# Mutating an antibody Fv against a RusA family endonuclease

The target is a bacterial RusA family crossover junction endodeoxyribonuclease.

Target sequence: MIELPITPVPKPRMTRADRWKQRECVIRYWEFKDNIRSEFHDNNYTFPVPAHVIFLMPIPQSWSQKKQQKMLGQPHLQRPDKDNLEKAILDALFEEDSHVWDGRVSKFWSRTGKILIKEITPCCYIFD

Starting Fv, numbered sequentially along each chain: VH: EVKLVESGGGLVQPGGSLRLSCATSGFDFDIANMAWVRQPPGKALEWLAFIRNIYRRGTTDYSASVKGRFTISRDNSQSILYLQMNTLRAEDSATYYCARGKGTYAILGYWGQGTLVTVSA VL: QVLMTQTPLSLPVSLGDQASISCRSSQSLVDSDGYNYLEWYLQKPGQSPKLLIYKASYRQSGVPDRFSGSGSGTDFTLKISRVEAEDLGVYYCFQSLKSPYTFGGGTKLEIK

Predicted starting complex, target first:
Amino acid sequence: MIELPITPVPKPRMTRADRWKQRECVIRYWEFKDNIRSEFHDNNYTFPVPAHVIFLMPIPQSWSQKKQQKMLGQPHLQRPDKDNLEKAILDALFEEDSHVWDGRVSKFWSRTGKILIKEITPCCYIFD
Amino acid sequence: EVKLVESGGGLVQPGGSLRLSCATSGFDFDIANMAWVRQPPGKALEWLAFIRNIYRRGTTDYSASVKGRFTISRDNSQSILYLQMNTLRAEDSATYYCARGKGTYAILGYWGQGTLVTVSA
Amino acid sequence: QVLMTQTPLSLPVSLGDQASISCRSSQSLVDSDGYNYLEWYLQKPGQSPKLLIYKASYRQSGVPDRFSGSGSGTDFTLKISRVEAEDLGVYYCFQSLKSPYTFGGGTKLEIK
């Protein structure tokens, strides 16, 4: 199982202005991709196919301690969307990701921002 | 392989200036955060200065001990980091290390061998 | 500025012993992502520093698993479960959360 101590960042909706005035969300996305590449390179990781990619979203420190404890480990039911999170990590690792034909994506509340990637059994449906 | 090679150290009189260089290879310098750290003989490490990558437009931070006297800069076309040291004092005598940030953090992941600066009358 | 205090200043050990080094910061090192931005470095005699532990508890690639980091907020510990001769040198903690970034004063690990 791959563990990345990196806070998940979604792929933003790109605008034409981003070439000139780089919004913070775009800069965070570029930094995220470079941090993912650094961890994969340093540890000689290979992204498994199919994988379960689990996004652990950091609990806001502004929440009450009661709310923090209640939400810990619960499904993350707000933005960013899991598809934008998945796209960001695949964009970090691949020029083209068409070979990533199967997998699972989940997001949960957690104490730390983290990404877990584990190999799973492929879907059994082979023929129509 | 990541390589950082410092140069430009030597003997200098108080009030003098030196420019240190750090030649880099084995990584994309443009997206790296870079730092200078010094160590006086037999003493602790002291962080001096930090310069951010192109995403953060090369913004800089300095320790109070060198702010206003030292300038960190980078030449992205040549992949070289610089430290301009002005108004040198005896307490600036140290081995000076070039360091590269881990990913895009301020964590100092890779270090050069160091270059010795001696400030003496 | 965040002050970093290491104890002890010198730690004599026998090979095979467990060693424990403390680092305390004047401010919390927890960021909004939940991580503590506290590093541990080893400087062996005559060498430049090398990163051992980042974000308080994560081993850098190539660091043996006898090294472990723990702690949160302002109180951090580096443990070496079985000291080997190659572990001798000076250990530094470093906070990477808030500029100006700061080192601790160092802890020399040496043979009794």

All structures and binding outcomes here are computed predictions, and none has been measured.

1. The first variant is light G34L + light Y58H. Light G34 in CDR-L1 only grazes target R111 and T112, while light Y58 in CDR-L2 hydrogen-bonds to target E3 and K114 and rests on P5. Predicted binding is about the same, so the starting Fv remains the working design. The leucine reaches target Q61, and the histidine keeps only the P5 contact. Light D33 also loses its backbone hydrogen bond to target G113. Gains and losses may cancel, but the mutations cannot be judged separately.

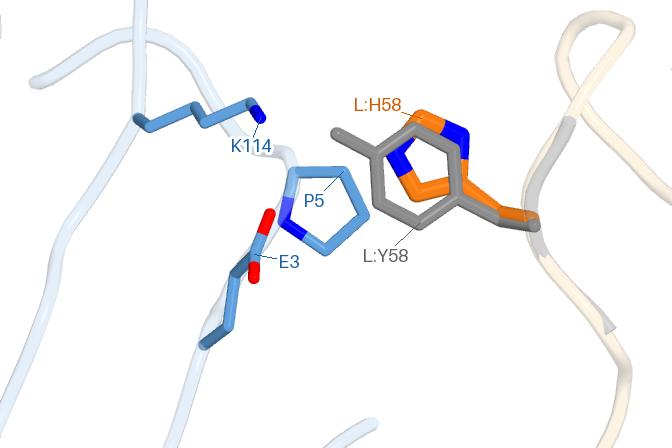
Light Y58H with target E3, P5 and K114, showing the old side chain in gray, the new one in orange and target residues in blue. In every panel, a dashed line is a polar contact in that particular model; the text goes by what most predictions agree on, which may be fewer bonds.

2. Next comes heavy I31T + heavy N53H. Heavy I31 in CDR-H1 lies against target D34, and heavy N53 in CDR-H2 makes no lasting contact. This variant outperforms the start in silico and becomes the working design. The threonine hardly reaches D34, but the histidine presses against target E31 and hydrogen-bonds to it. A new polar partner for this acidic helix is a plausible reason, though less hydrophobic surface beside D34 could also contribute.

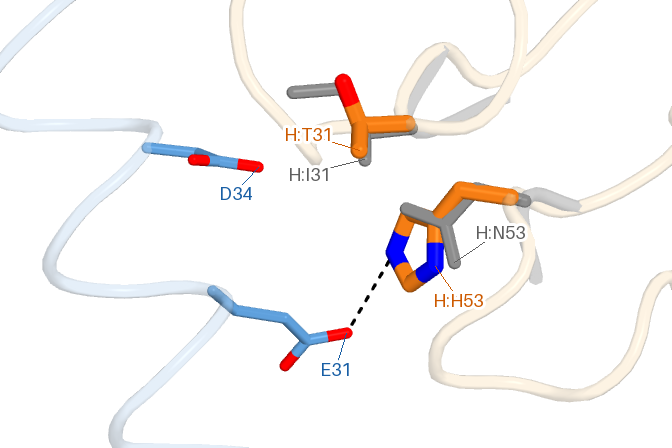
Heavy N53H and heavy I31T with target E31 and D34.

3. Heavy T104->I changes a CDR-H3 residue that sits against target E31 and N35, hydrogen-bonding to N35 through both backbone and side chain. The mutation is predicted to impair binding and is dropped. Isoleucine keeps only the contact with E31. Heavy Y105 picks up a hydrogen bond to N35, while heavy Y55 loses its hydrogen bond and packing with target D34. Isoleucine is branched like threonine but has no hydroxyl, so it probably suits this polar patch poorly.

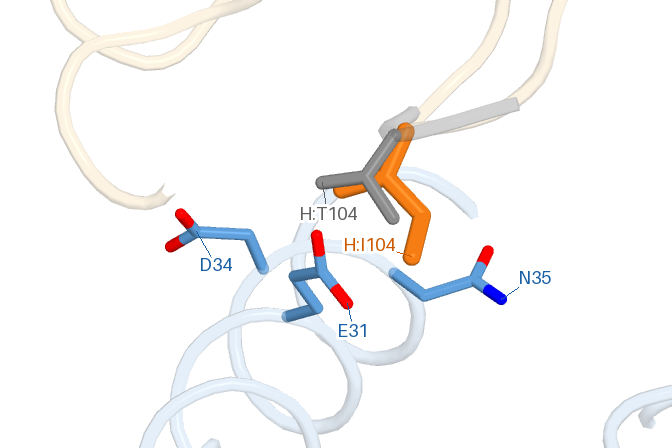
Heavy T104I with target E31, D34 and N35.

4. This variant combines heavy T104->P + light D33->F. The threonine hydrogen-bonds to target N35, and light D33 in CDR-L1 touches target T7 and shares a backbone hydrogen bond with G113. The pair underperforms badly in silico and is discarded. The complex cannot be modelled with confidence, so no new contacts can be read. Proline may distort CDR-H3, and phenylalanine may crowd the target's loops, but either or both could be responsible.

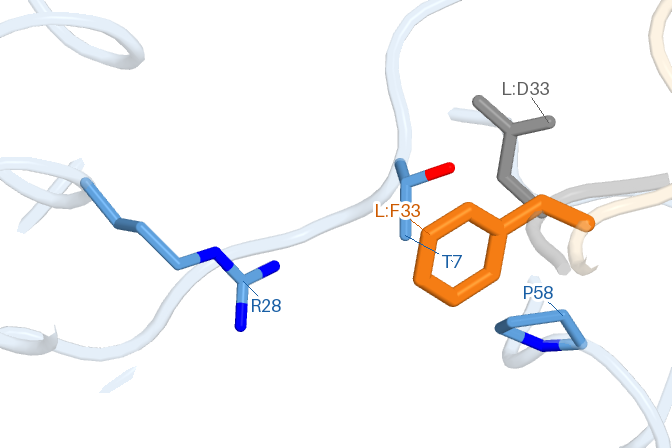
Light D33F with target T7, R28 and P58.

5. Light D31->R reverses a charge in CDR-L1, where the aspartate makes a backbone hydrogen bond to target Q61. Little change in affinity is expected, and the working design stands. Arginine finds no regular partner on the target, which suggests that this position is peripheral and its hydrogen bond dispensable.

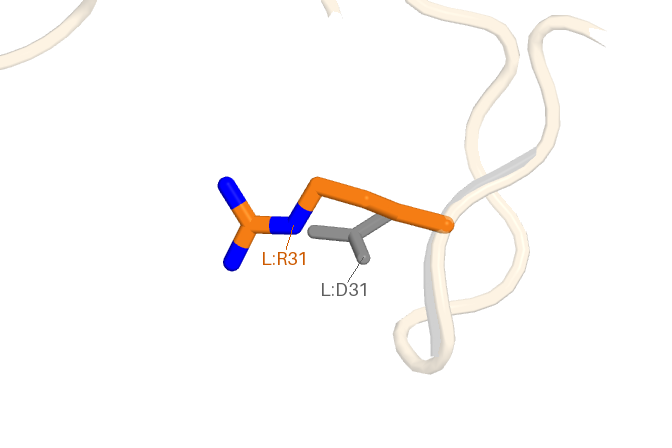
Light D31R, with no target residue near enough to be drawn.

6. Heavy T104->Q returns to the threonine that lies against target E31 and hydrogen-bonds to N35. The variant performs on a par with the working design in silico, and threonine stays. Glutamine keeps the backbone bond to N35, lies along target E31, D34 and N35, and hydrogen-bonds to D34, which heavy Y55 no longer contacts. Taken with isoleucine, this suggests that a side chain able to hydrogen-bond matters more here than its exact shape.

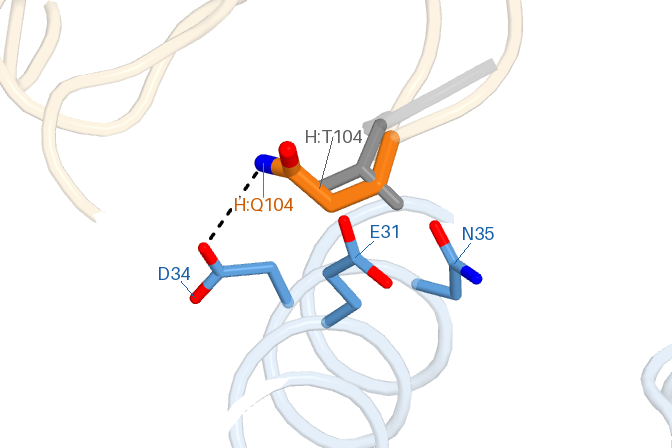
Heavy T104Q with target E31, D34 and N35.

7. Heavy R56->E alters a CDR-H2 arginine that forms salt bridges with target E24 and E31 and leans on I27. The variant is predicted to bind far more weakly and is set aside. No reliable model of the complex emerges. A likely explanation is that a carboxylate facing these glutamates turns attraction into repulsion.

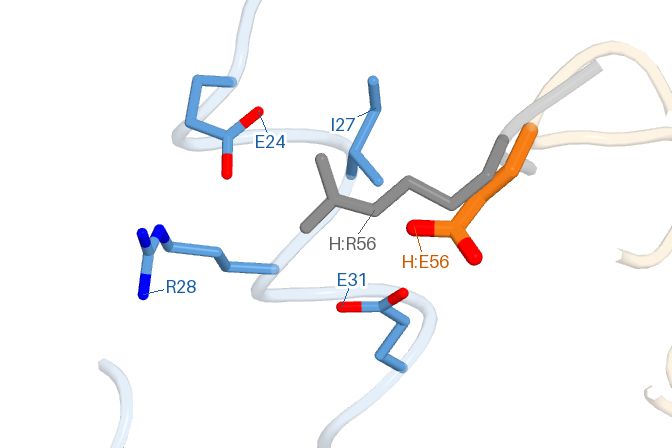
Heavy R56E, laid onto the earlier design's pose, with target E24, I27, R28 and E31.

8. Heavy R56->N puts a short, neutral side chain in place of the same arginine, which bridges target E24 and E31. This is expected to reduce affinity sharply, so arginine is retained. Asparagine hydrogen-bonds to E31 but makes no salt bridge and misses I27. Heavy Y55 again leaves target D34, and heavy Y105 gains a hydrogen bond to N35. Since a neutral residue also fares so poorly, repulsion alone is not the explanation: the site appears to need arginine's positive charge, its reach, or both.

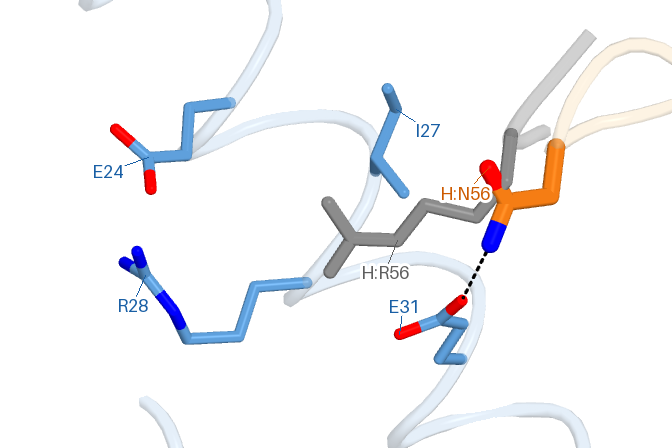
Heavy R56N with target E24, I27, R28 and E31.

9. Light Y35->L replaces a CDR-L1 tyrosine that covers target loop residues P5, T112 and G113 and hydrogen-bonds to the G113 backbone. The mutation is predicted to improve binding and joins the working design. Leucine gives up G113 but stays against P5 and T112. Nearby, light D33 gains a hydrogen bond to target T7, light Y54 settles against E39, and light K55 against P5. Removing the bulky ring may let the light chain seat more closely.

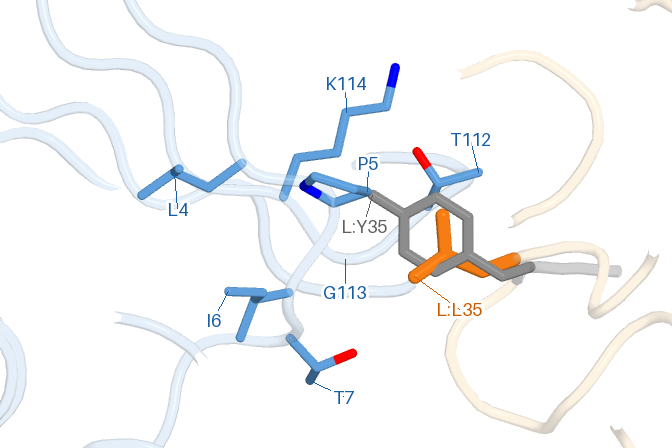
Light Y35L with target L4, P5, I6, T7, T112, G113 and K114.

10. Light Y54->K changes a framework tyrosine that touches target P5 and E39 and hydrogen-bonds to E39. It is expected to hurt binding and is not kept. Lysine forms a salt bridge with E39 but loses the ring's packing. Heavy K102 gains a hydrogen bond to target S38, and heavy Y55 lets go of D34. Even beside an acidic residue, a flexible charged side chain seems a poor substitute for an aromatic surface.

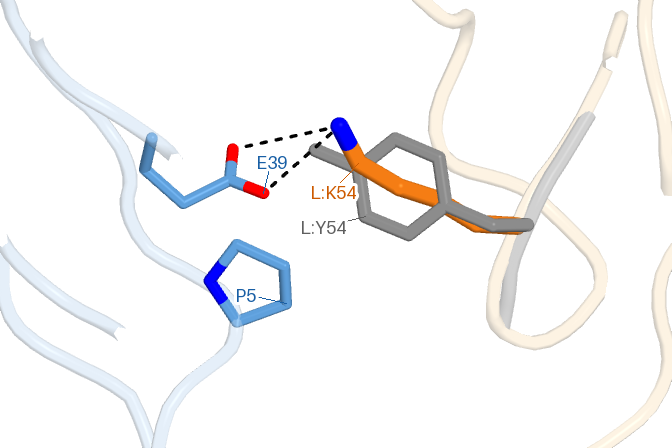
Light Y54K with target P5 and E39.

11. Light L35->A shortens the leucine that rests on target P5 and T112. Predicted binding holds about level, and leucine remains. Alanine only brushes T112, and light G34 gains a backbone hydrogen bond to that target residue. Light Y54 and K55 lose their packing against target E39 and P5, respectively. The gain in variant 9 therefore probably owes more to removing tyrosine than to any particular contact of leucine or its neighbours.

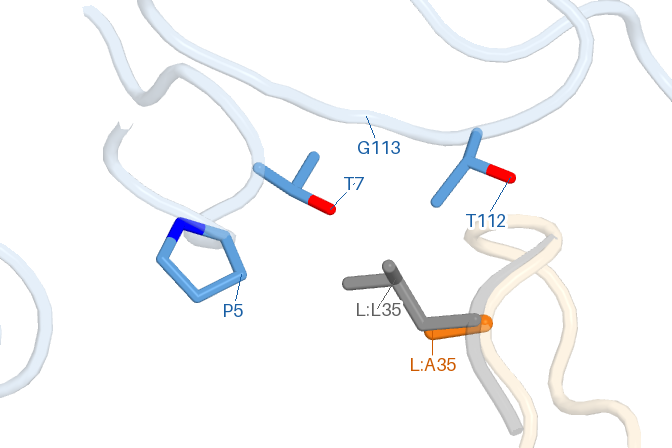
Light L35A with target P5, T7, T112 and G113.

12. Heavy Y110->L removes a CDR-H3 hydroxyl that hydrogen-bonds to target D42. The variant neither outperforms nor underperforms in silico, leaving the working design as it is. Leucine has no persistent contact with the target. The lost bond seems to be worth little, perhaps because heavy K102 also engages D42.

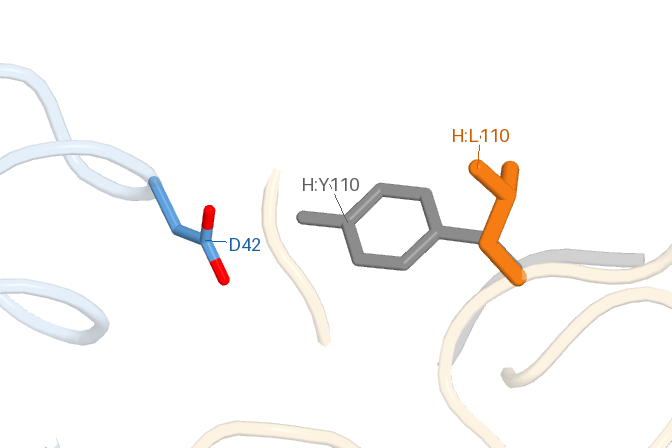
Heavy Y110L with target D42.

13. Heavy T31->Q lengthens a CDR-H1 residue that only skims target D34. No clear effect on binding is predicted, so threonine stays. Glutamine makes similarly faint contact. Light D31 forms a backbone hydrogen bond to target Q61, while heavy Y55 loses D34. Heavy position 31 appears tolerant of either polar residue, and, as in variant 6, the Y55 bond looks expendable.

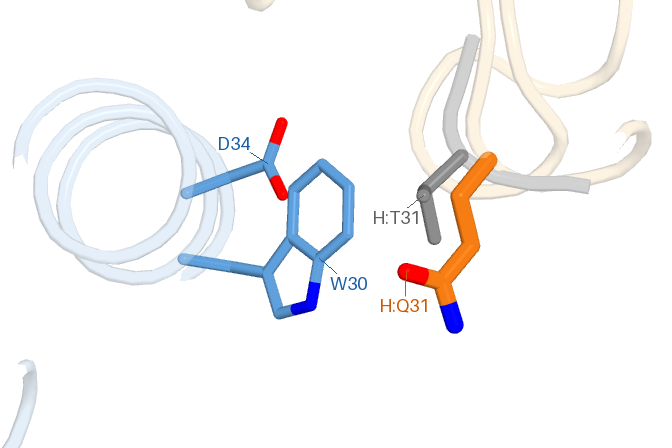
Heavy T31Q with target W30 and D34.

14. Light S61->G removes a CDR-L2 side chain that sits against target D42 and N43 and hydrogen-bonds to the D42 backbone. The variant is predicted to bind more tightly and becomes the working design. Glycine scarcely meets either residue, but neighbouring light Q60 now lies against D42 and hydrogen-bonds to it. Heavy K102 loses its salt bridge to target E39, and light D33 its hydrogen bond to T7. Extra room or backbone freedom may let Q60 approach the helix, although the contacts alone do not explain the net gain.

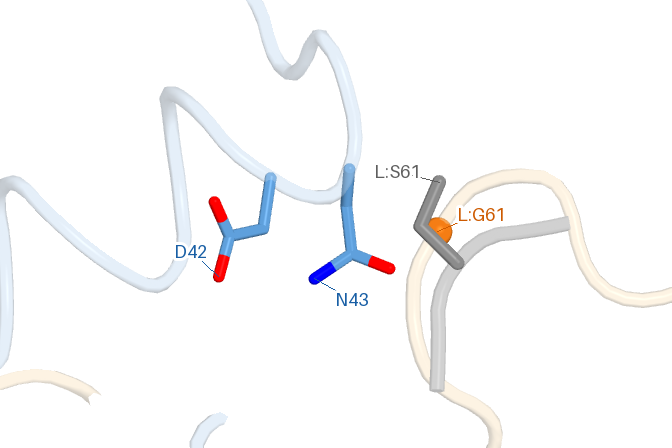
Light S61G with target D42 and N43.

15. This variant is light Y54->Q + light K55->Y. The framework tyrosine lies against target E39 and hydrogen-bonds to it, while the CDR-L2 lysine rests on target P5 and bonds to its backbone. The pair is predicted to impair binding severely and is rejected. Glutamine hardly reaches E39, and the new tyrosine touches P5 without the hydrogen bond. Light L35 loses target P5 and light Q60 loses D42, though heavy K102 regains its salt bridge to E39. Losing the Y54 ring may again be costly, as in variant 10, but the blame cannot be divided between the mutations.

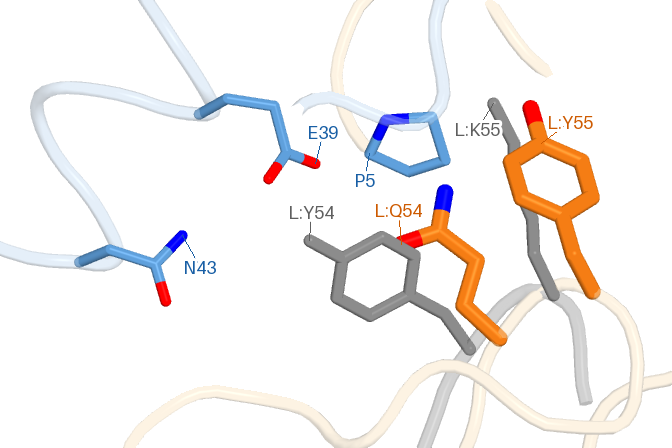
Light Y54Q and light K55Y with target P5, E39 and N43.

The best design overall is variant 14, which carries heavy I31->T + heavy N53->H + light Y35->L + light S61->G. It far outperforms the starting Fv in silico, and its interface is modelled with confidence.

Final Fv: VH: EVKLVESGGGLVQPGGSLRLSCATSGFDFDTANMAWVRQPPGKALEWLAFIRHIYRRGTTDYSASVKGRFTISRDNSQSILYLQMNTLRAEDSATYYCARGKGTYAILGYWGQGTLVTVSA VL: QVLMTQTPLSLPVSLGDQASISCRSSQSLVDSDGLNYLEWYLQKPGQSPKLLIYKASYRQGGVPDRFSGSGSGTDFTLKISRVEAEDLGVYYCFQSLKSPYTFGGGTKLEIK

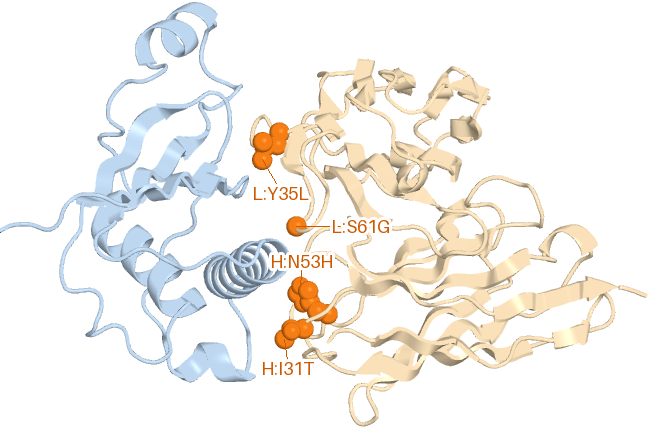
The whole final complex, with the target in pale blue, the Fv in pale orange and side chains that differ from the start as orange spheres.

Along the target's acidic helical face, the predictions favor positive and hydrogen-bonding side chains in the heavy chain. The clearest requirement is heavy R56, reaching target E24 and E31. Heavy 104 suits threonine or glutamine beside target N35. Heavy H53 adds a partner for E31, though its predicted benefit is seen only together with heavy T31.

In the light chain, the predictions favor keeping Y54 against target E39 and, less certainly, K55 at P5. Smaller residues suit two sites: leucine or alanine at light 35, beside the target's loops, and glycine at light 61, where neighbouring Q60 can meet target D42. Light 31 and heavy 110 tolerate the substitutions tried.

The predictions argue against an acidic or short neutral residue at heavy 56, a nonpolar one at heavy 104, and trading the light Y54 ring for a flexible side chain, even one that gains a salt bridge.